Scientist: The target is a DUF3795 domain-containing protein from Bacteroidota: METFFDISMIAPCGINCGTCYAFQRTKNRCVGCLTPEGNKPKHCNLCSIKNCGHHPQTGSNHCYECEIFPCKRLKQLDKRYRSKYHSSLIQNLKDLKVIGEDLYMEREKVRCRCKVCGAVICIHAKECQSCKTTLPEFI

The starting binder is a nanobody: EVQLVESGGGLVQAGESLRLSCAASGSNLDDYNYGWYRQPPGKQREGVAAILHGGLPLYAESVKGRFAISKANAKNTVYLQMNSLRPEDTAVYYCKVWNGENHYWGQGTQVTVSS

Here is the predicted structure of the unmutated complex.
Amino acid sequence: METFFDISMIAPCGINCGTCYAFQRTKNRCVGCLTPEGNKPKHCNLCSIKNCGHHPQTGSNHCYECEIFPCKRLKQLDKRYRSKYHSSLIQNLKDLKVIGEDLYMEREKVRCRCKVCGAVICIHAKECQSCKTTLPEFI
Amino acid sequence: EVQLVESGGGLVQAGESLRLSCAASGSNLDDYNYGWYRQPPGKQREGVAAILHGGLPLYAESVKGRFAISKANAKNTVYLQMNSLRPEDTAVYYCKVWNGENHYWGQGTQVTVSS
Repeated sequence: METFFDISMIAPCGINCGTCYAFQRTKNRCVGCLTPEGNKPKHCNLCSIKNCGHHPQTGSNHCYECEIFPCKRLKQLDKRYRSKYHSSLIQNLKDLKVIGEDLYMEREKVRCRCKVCGAVICIHAKECQSCKTTLPEFI
Repeated sequence: EVQLVESGGGLVQAGESLRLSCAASGSNLDDYNYGWYRQPPGKQREGVAAILHGGLPLYAESVKGRFAISKANAKNTVYLQMNSLRPEDTAVYYCKVWNGENHYWGQGTQVTVSS
């Protein structure tokens, strides 16, 4: 099984870190949002969603357990992802809550691979990094 | 309102098969997701199999190759074919049907697999 499709790769905001450019690149590689130690982009270390005080209160690493979900900060990030990367982080979190971690990660194993060559996609790219085919939108 | 009625559970020996059915009534389910969940004794409910609208079947790793989920659209009925059953498959099995707004659970059917 590929480690990129483990629940620990799903950020509190709903991004799959296995599909993130910063995780996939060869220089200054990010270790993943929920990994406690290691290199991350400066803005990810300071991220108010990752570091939100509500996570300890709910006992969950994911925003869907918060009473005010989806909050204004999450909505702003989600709007950027829907507009720029054609992916809804809020919808990801809703799906994760509804279908459960095991089946959600099985969906990730399917939808996060290029349909032509099987390489793991980058959510921030318009094309597959391996075979250059145009990638479908998630939303 | 959607009502779900599960059937097909029971007591079987390890290695045998069972087929669970979940009949849905009350409204059209064409744009719904559907799946099976189970609650083993003393454990939390866990996902077994699902078909999301427009998608391919998904299976938990523990049941891949042994279980098959399907739907008969004309009958609004969801099935779970369970082959090569093991004692650890013992649980109450629940049908779930949902979309973005509505979530419906069946009452559950007991499956017991003896060695």

Where do they meet?

Colleague: On a helical patch of the target. The structures and binding effects are all model predictions, so experiments might show otherwise. Numbering is sequential along each chain, without an antibody scheme.

The binder's CDR3 lays Trp98 against target Val98 and Ile99, and His103 against Val98, while its Lys96 hydrogen-bonds to the Val98 backbone. From CDR2, Leu52 rests on target Ile99 and Arg107, and Leu58 on Glu106 and Arg107. Framework Tyr37 touches Ile99 and hydrogen-bonds to its backbone. Binder Lys64 forms a salt bridge with Glu106, though like charges also meet: Lys64 is near target Lys109, and binder Glu61 near Glu106.

Scientist: Is the binder replacement K96E favourable or unfavourable?

Colleague: Unfavourable, by prediction. Lys96 donates a hydrogen bond to the backbone of target Val98, which glutamate cannot do. That may explain the loss, though the mutant has no reliable pose to inspect. The starting design remains the running best.

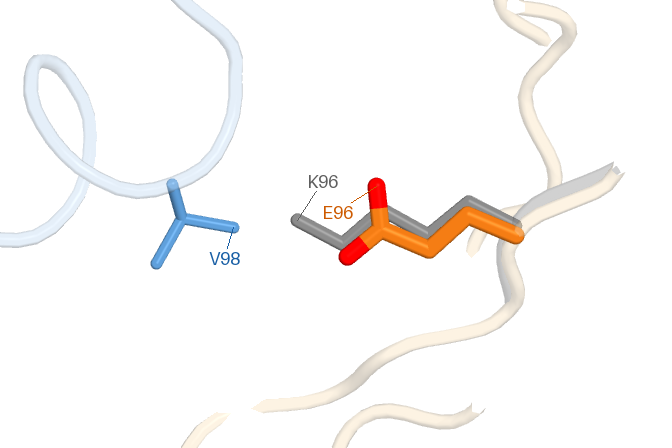
K96E near target Val98, laid onto the earlier pose, with the old side chain gray, the new one orange and the target blue. Each close-up shows one of several predicted models, with close polar atoms joined by dashes; some don't hold up in repeat predictions, and the text doesn't count them.

Scientist: Is G100Q tolerated without loss of affinity?

Colleague: Yes, and predicted affinity even improves. Gly100 in CDR3 has no lasting contact, whereas glutamine just reaches target Gln91. Two amides can pair well, so this may extend the interface at a polar edge. The replacement is kept.

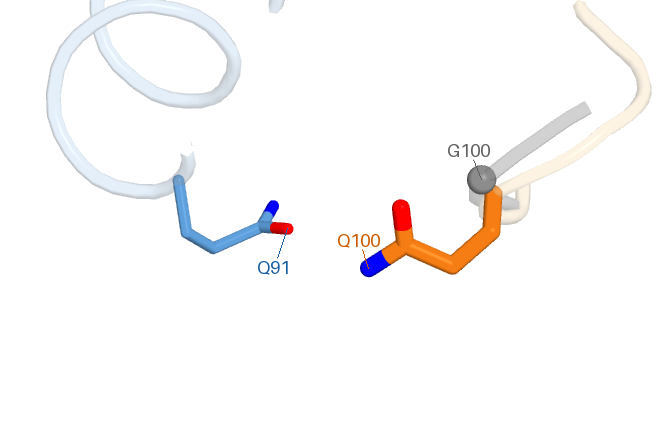
G100Q beside target Gln91.

Scientist: Tighter or looser binding after L58R with H103V?

Colleague: Far looser in the model, so both are dropped. Binder Leu58 lies against target Glu106 and Arg107, and His103 against Val98, but the mutant cannot be placed with confidence. Arginine might be repelled by Arg107, although the two replacements' effects cannot be separated.

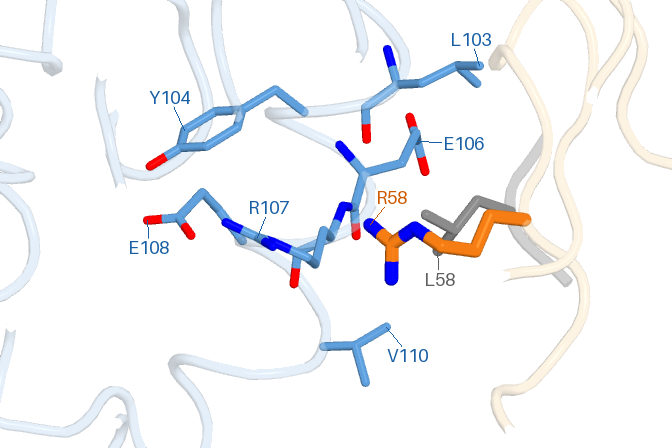
L58R laid onto the earlier pose, with target Leu103, Glu106, Arg107 and their neighbours.

Scientist: If a mutant with D31G and P57I were built, would it beat the running best?

Colleague: Most likely, yes, the predictions say, and both carry forward. Neither position 31 in CDR1 nor 57 in CDR2 holds a contact before or after. However, binder Leu56 gains packing on target Val110, and Leu58 on target Leu103. Removing the proline between those binder leucines may let them settle differently, but D31G could also contribute.

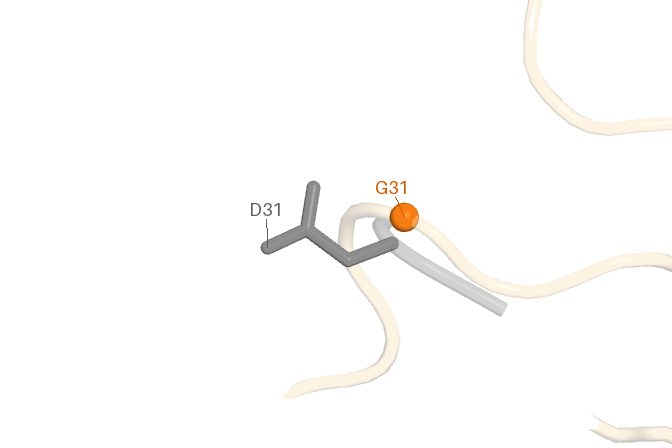
D31G, with no target residue close enough to draw.

Scientist: Are N33E and H103E together favourable or unfavourable?

Colleague: Favourable, as computed, and this becomes the running best. Position 33 in CDR1 has no steady contact either way, and binder position 103 gives up its contact with target Val98. Elsewhere, Tyr37 gains packing on target Leu103, and Leu52 renews its contact with Ile99. The benefit may be indirect; the contacts don't reveal which replacement supplies it.

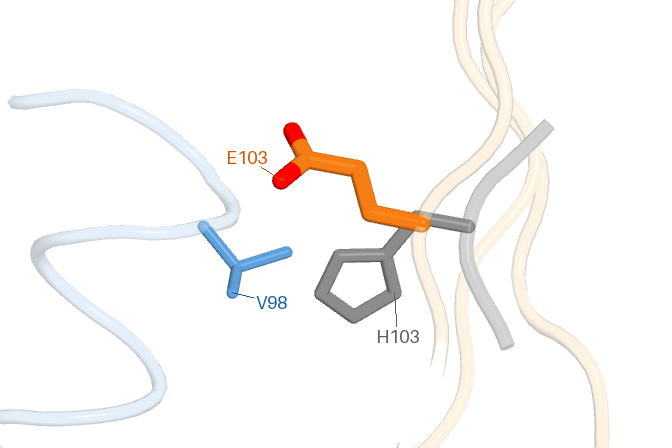
H103E near target Val98.

Scientist: Can the binder take L52F and L58E without losing affinity?

Colleague: No, predicted affinity falls sharply, and neither is kept. Between them, these CDR2 leucines cover target Ile99, Leu103, Glu106 and Arg107, and the mutant finds no convincing position. Phenylalanine may fit poorly, while glutamate would bring a negative charge beside Glu106. Either could be responsible.

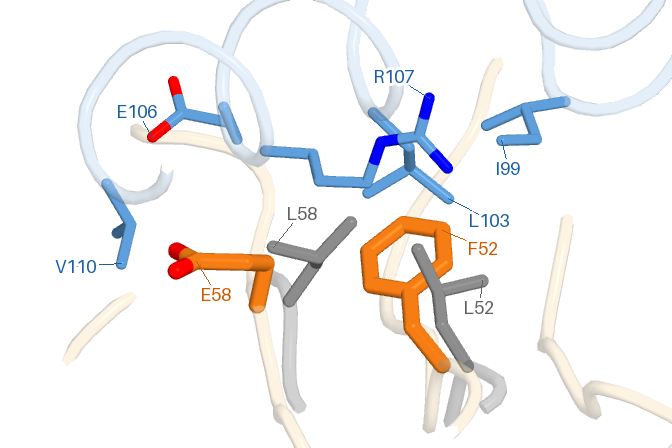
L52F and L58E with target Ile99, Leu103, Glu106, Arg107 and Val110.

Scientist: Tighter or looser after L58V and E103Y?

Colleague: Neither, really, in the model, so the running best stands. The shorter Val58 keeps target Leu103 and Glu106 but loses Arg107. Binder Tyr103 grazes target Val98, where glutamate has no steady contact. A smaller aliphatic residue seems acceptable at 58, unless the two effects cancel.

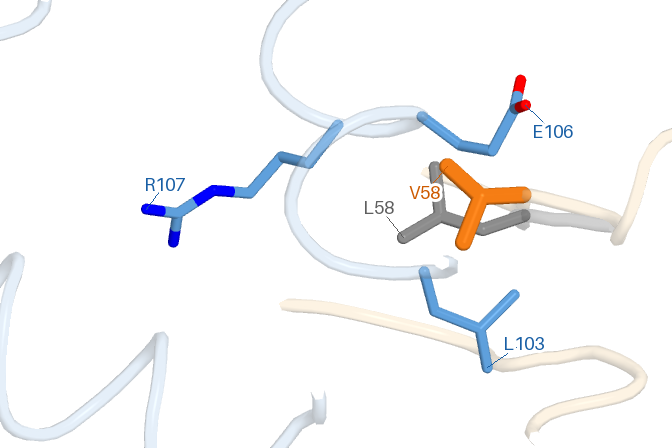
L58V with target Leu103, Glu106 and Arg107.

Scientist: Would a W98Y mutant beat the running best at binding?

Colleague: Probably not; it is predicted to fall short. In the running best, binder Trp98 rests on target Val98, while tyrosine reaches both Val98 and Ile99, so the contacts alone don't explain the loss. Perhaps the broader indole ring covers this nonpolar spot better. Tryptophan stays.

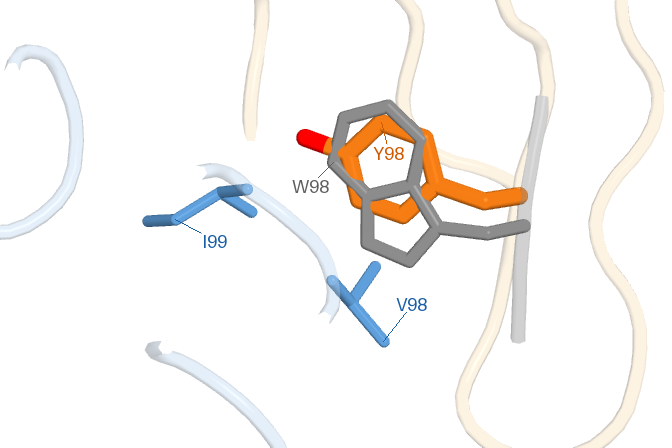
W98Y with target Val98 and Ile99.

Scientist: Is A50Y with L56I favourable or unfavourable?

Colleague: Unfavourable in the prediction, and the pair is discarded. In CDR2, Ala50 only brushes target Leu103, and Leu56 now only brushes Arg107 and Val110. Tyr50 presses against Ile99 and Leu103, and Ile56 against Arg107, Val110 and Arg111.

But the pose shifts. Binder Glu33 gains a hydrogen bond to target Gln91 and a salt bridge with Arg107, while approaching the like charge of Asp95. Binder Tyr37 loses its backbone hydrogen bond and its packing on Ile99 and Leu103. The new contacts apparently don't repay that loss.

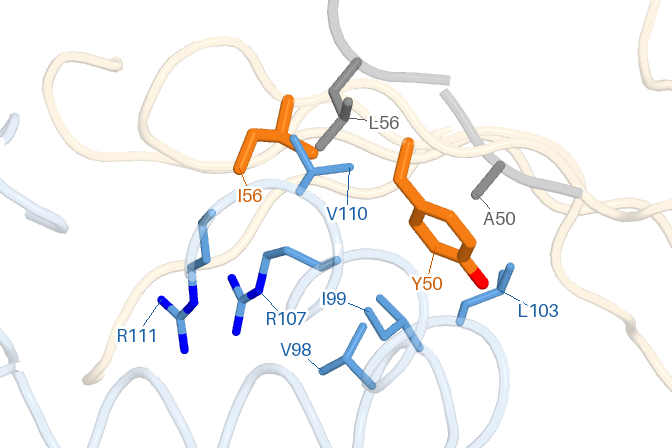
A50Y and L56I with target Val98, Ile99, Leu103, Arg107, Val110 and Arg111.

Scientist: Is L52Y tolerated?

Colleague: No, much of the predicted affinity is lost, so leucine stays. Binder Leu52 sits against target Ile99 and Arg107, whereas tyrosine hardly meets either, and Leu58 also loses target Leu103. A rigid ring probably fits this space poorly and unsettles the packing nearby.

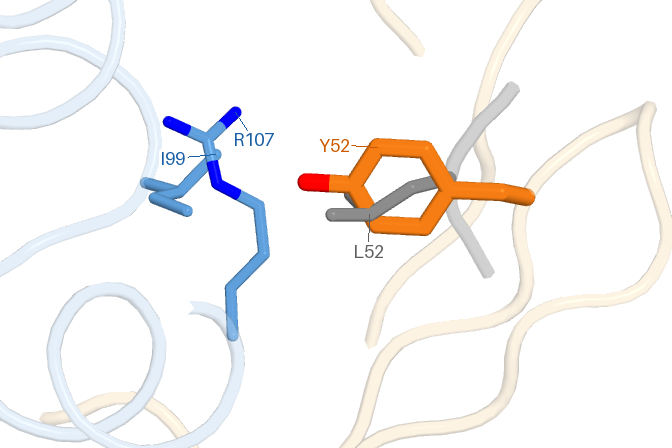
L52Y with target Ile99 and Arg107.

Scientist: Tighter or looser after Y59H?

Colleague: Neither; computed binding is about the same. Both rings at this CDR2 position only skim target Leu103 and Glu106, which suggests a peripheral role. The running best keeps Tyr59.

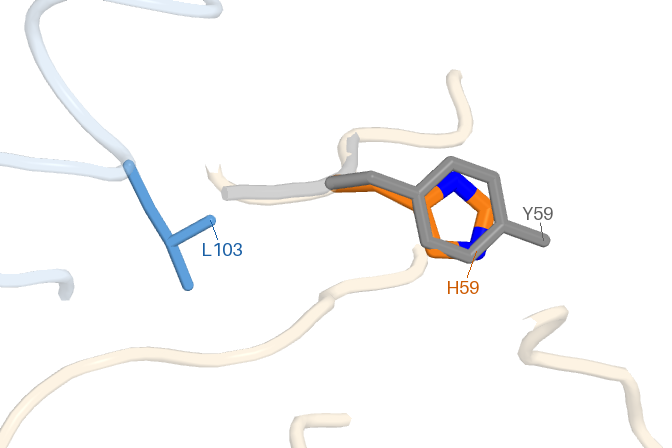
Y59H near target Leu103.

Scientist: Assuming L58Y and W98Y were combined, would that beat the running best?

Colleague: Probably not; it is expected to fall far short, and is set aside. Binder Leu58 contacts target Leu103, Glu106 and Arg107, and Trp98 contacts Val98, but no dependable arrangement emerges for the mutant. W98Y alone costs less, so a bulky ring at 58 probably adds to the damage.

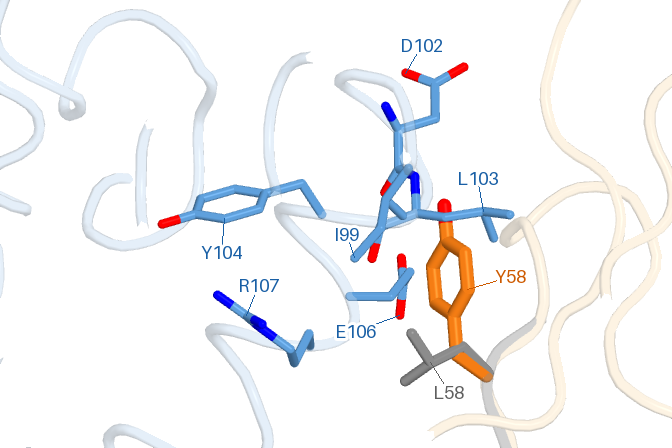
L58Y laid onto the earlier pose, with target Leu103, Glu106, Arg107 and nearby residues.

Scientist: Favourable or unfavourable: L56D with W98V?

Colleague: Strongly unfavourable, as modelled, so neither carries forward. Binder Leu56 lightly touches target Arg107 and Val110, and Trp98 covers Val98; the mutant's contacts are too uncertain to read. Valine offers much less surface than tryptophan, and aspartate may be uncomfortable beside Val110, but the blame cannot be divided.

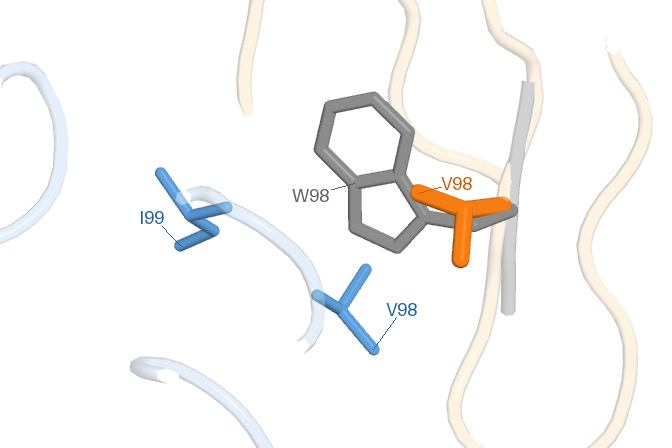
W98V laid onto the earlier pose, with target Val98 and Ile99.

Scientist: Are W98S and E103S tolerated without loss of affinity?

Colleague: No, the predicted loss is large, and the running best is unchanged. Binder Trp98 contacts target Val98 while Glu103 has no steady partner, and the mutant lacks a trustworthy pose. Losing the large ring is the likelier cause, though this pair doesn't isolate it.

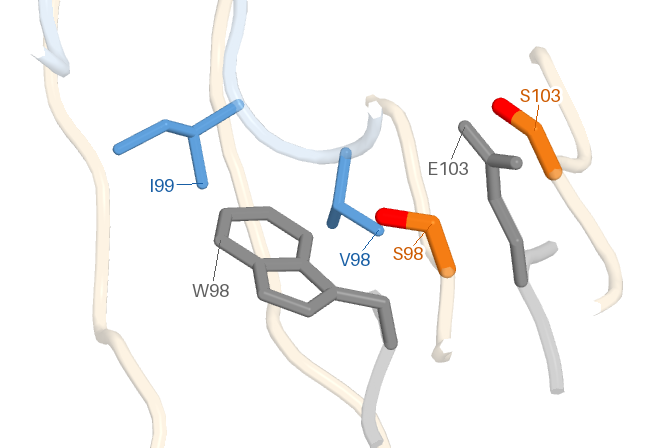
W98S and E103S with target Val98 and Ile99.

Scientist: Tighter or looser after A50G?

Colleague: Neither, really, by prediction. Glycine, like alanine, makes only glancing contact with target Leu103. Binder Leu52 loses its packing on Ile99 without evident cost. The methyl group seems to add little, and the running best retains Ala50.

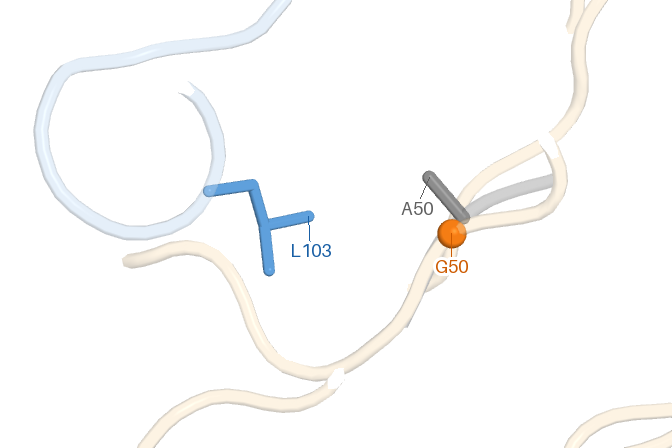
A50G near target Leu103.

Scientist: Would a mutant with A50T and L56Y beat the running best?

Colleague: Probably not; its predicted binding is far weaker. Binder Ala50 just meets target Leu103, and Leu56 just meets Arg107 and Val110, while the mutant has no clear placement. Both side chains grow, so crowding is plausible, but neither can be singled out. Both are dropped.

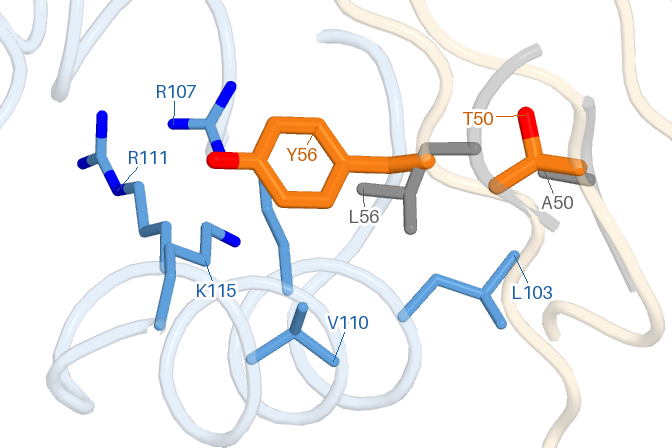
A50T and L56Y with target Leu103, Arg107, Val110, Arg111 and Lys115.

Scientist: Which design is best overall?

Colleague: The one carrying D31G, N33E, P57I, G100Q and H103E: EVQLVESGGGLVQAGESLRLSCAASGSNLDGYEYGWYRQPPGKQREGVAAILHGGLILYAESVKGRFAISKANAKNTVYLQMNSLRPEDTAVYYCKVWNQENEYWGQGTQVTVSS

It is predicted to bind far better than the start, with moderate confidence in its interface. Its Gln100 now hydrogen-bonds to target Gln91.

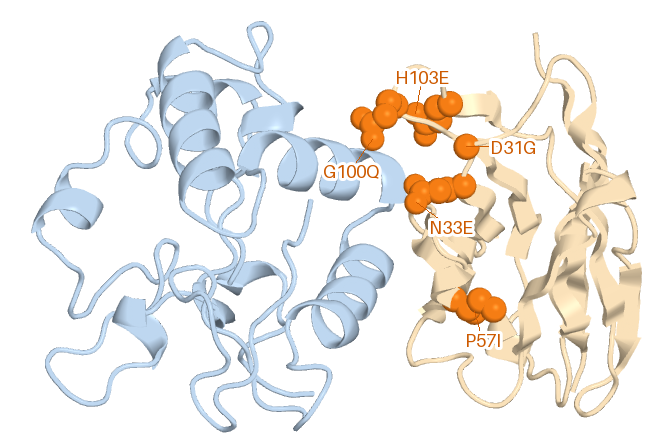
The final complex, with the target pale blue, the binder pale orange and side chains that differ from the start as orange spheres.

Scientist: What does this target want from a binder?

Colleague: The predictions favour well-fitted nonpolar cover for target Val98, Ile99 and Leu103. On the binder, that means tryptophan at 98, leucine at 52, and leucine or perhaps valine at 58. The favoured design also keeps Tyr37 and Lys96 as hydrogen-bond donors to the target backbone, Lys64 opposite Glu106, and Gln100 reaching Gln91.

They disfavour glutamate at binder position 96, smaller residues at 98 and aromatic rings at 52. From paired replacements, with less certainty, they also argue against charge or a ring at 58, and against enlarging 50 while altering 56. Extra contacts seem a poor trade when they pull Tyr37 off the target.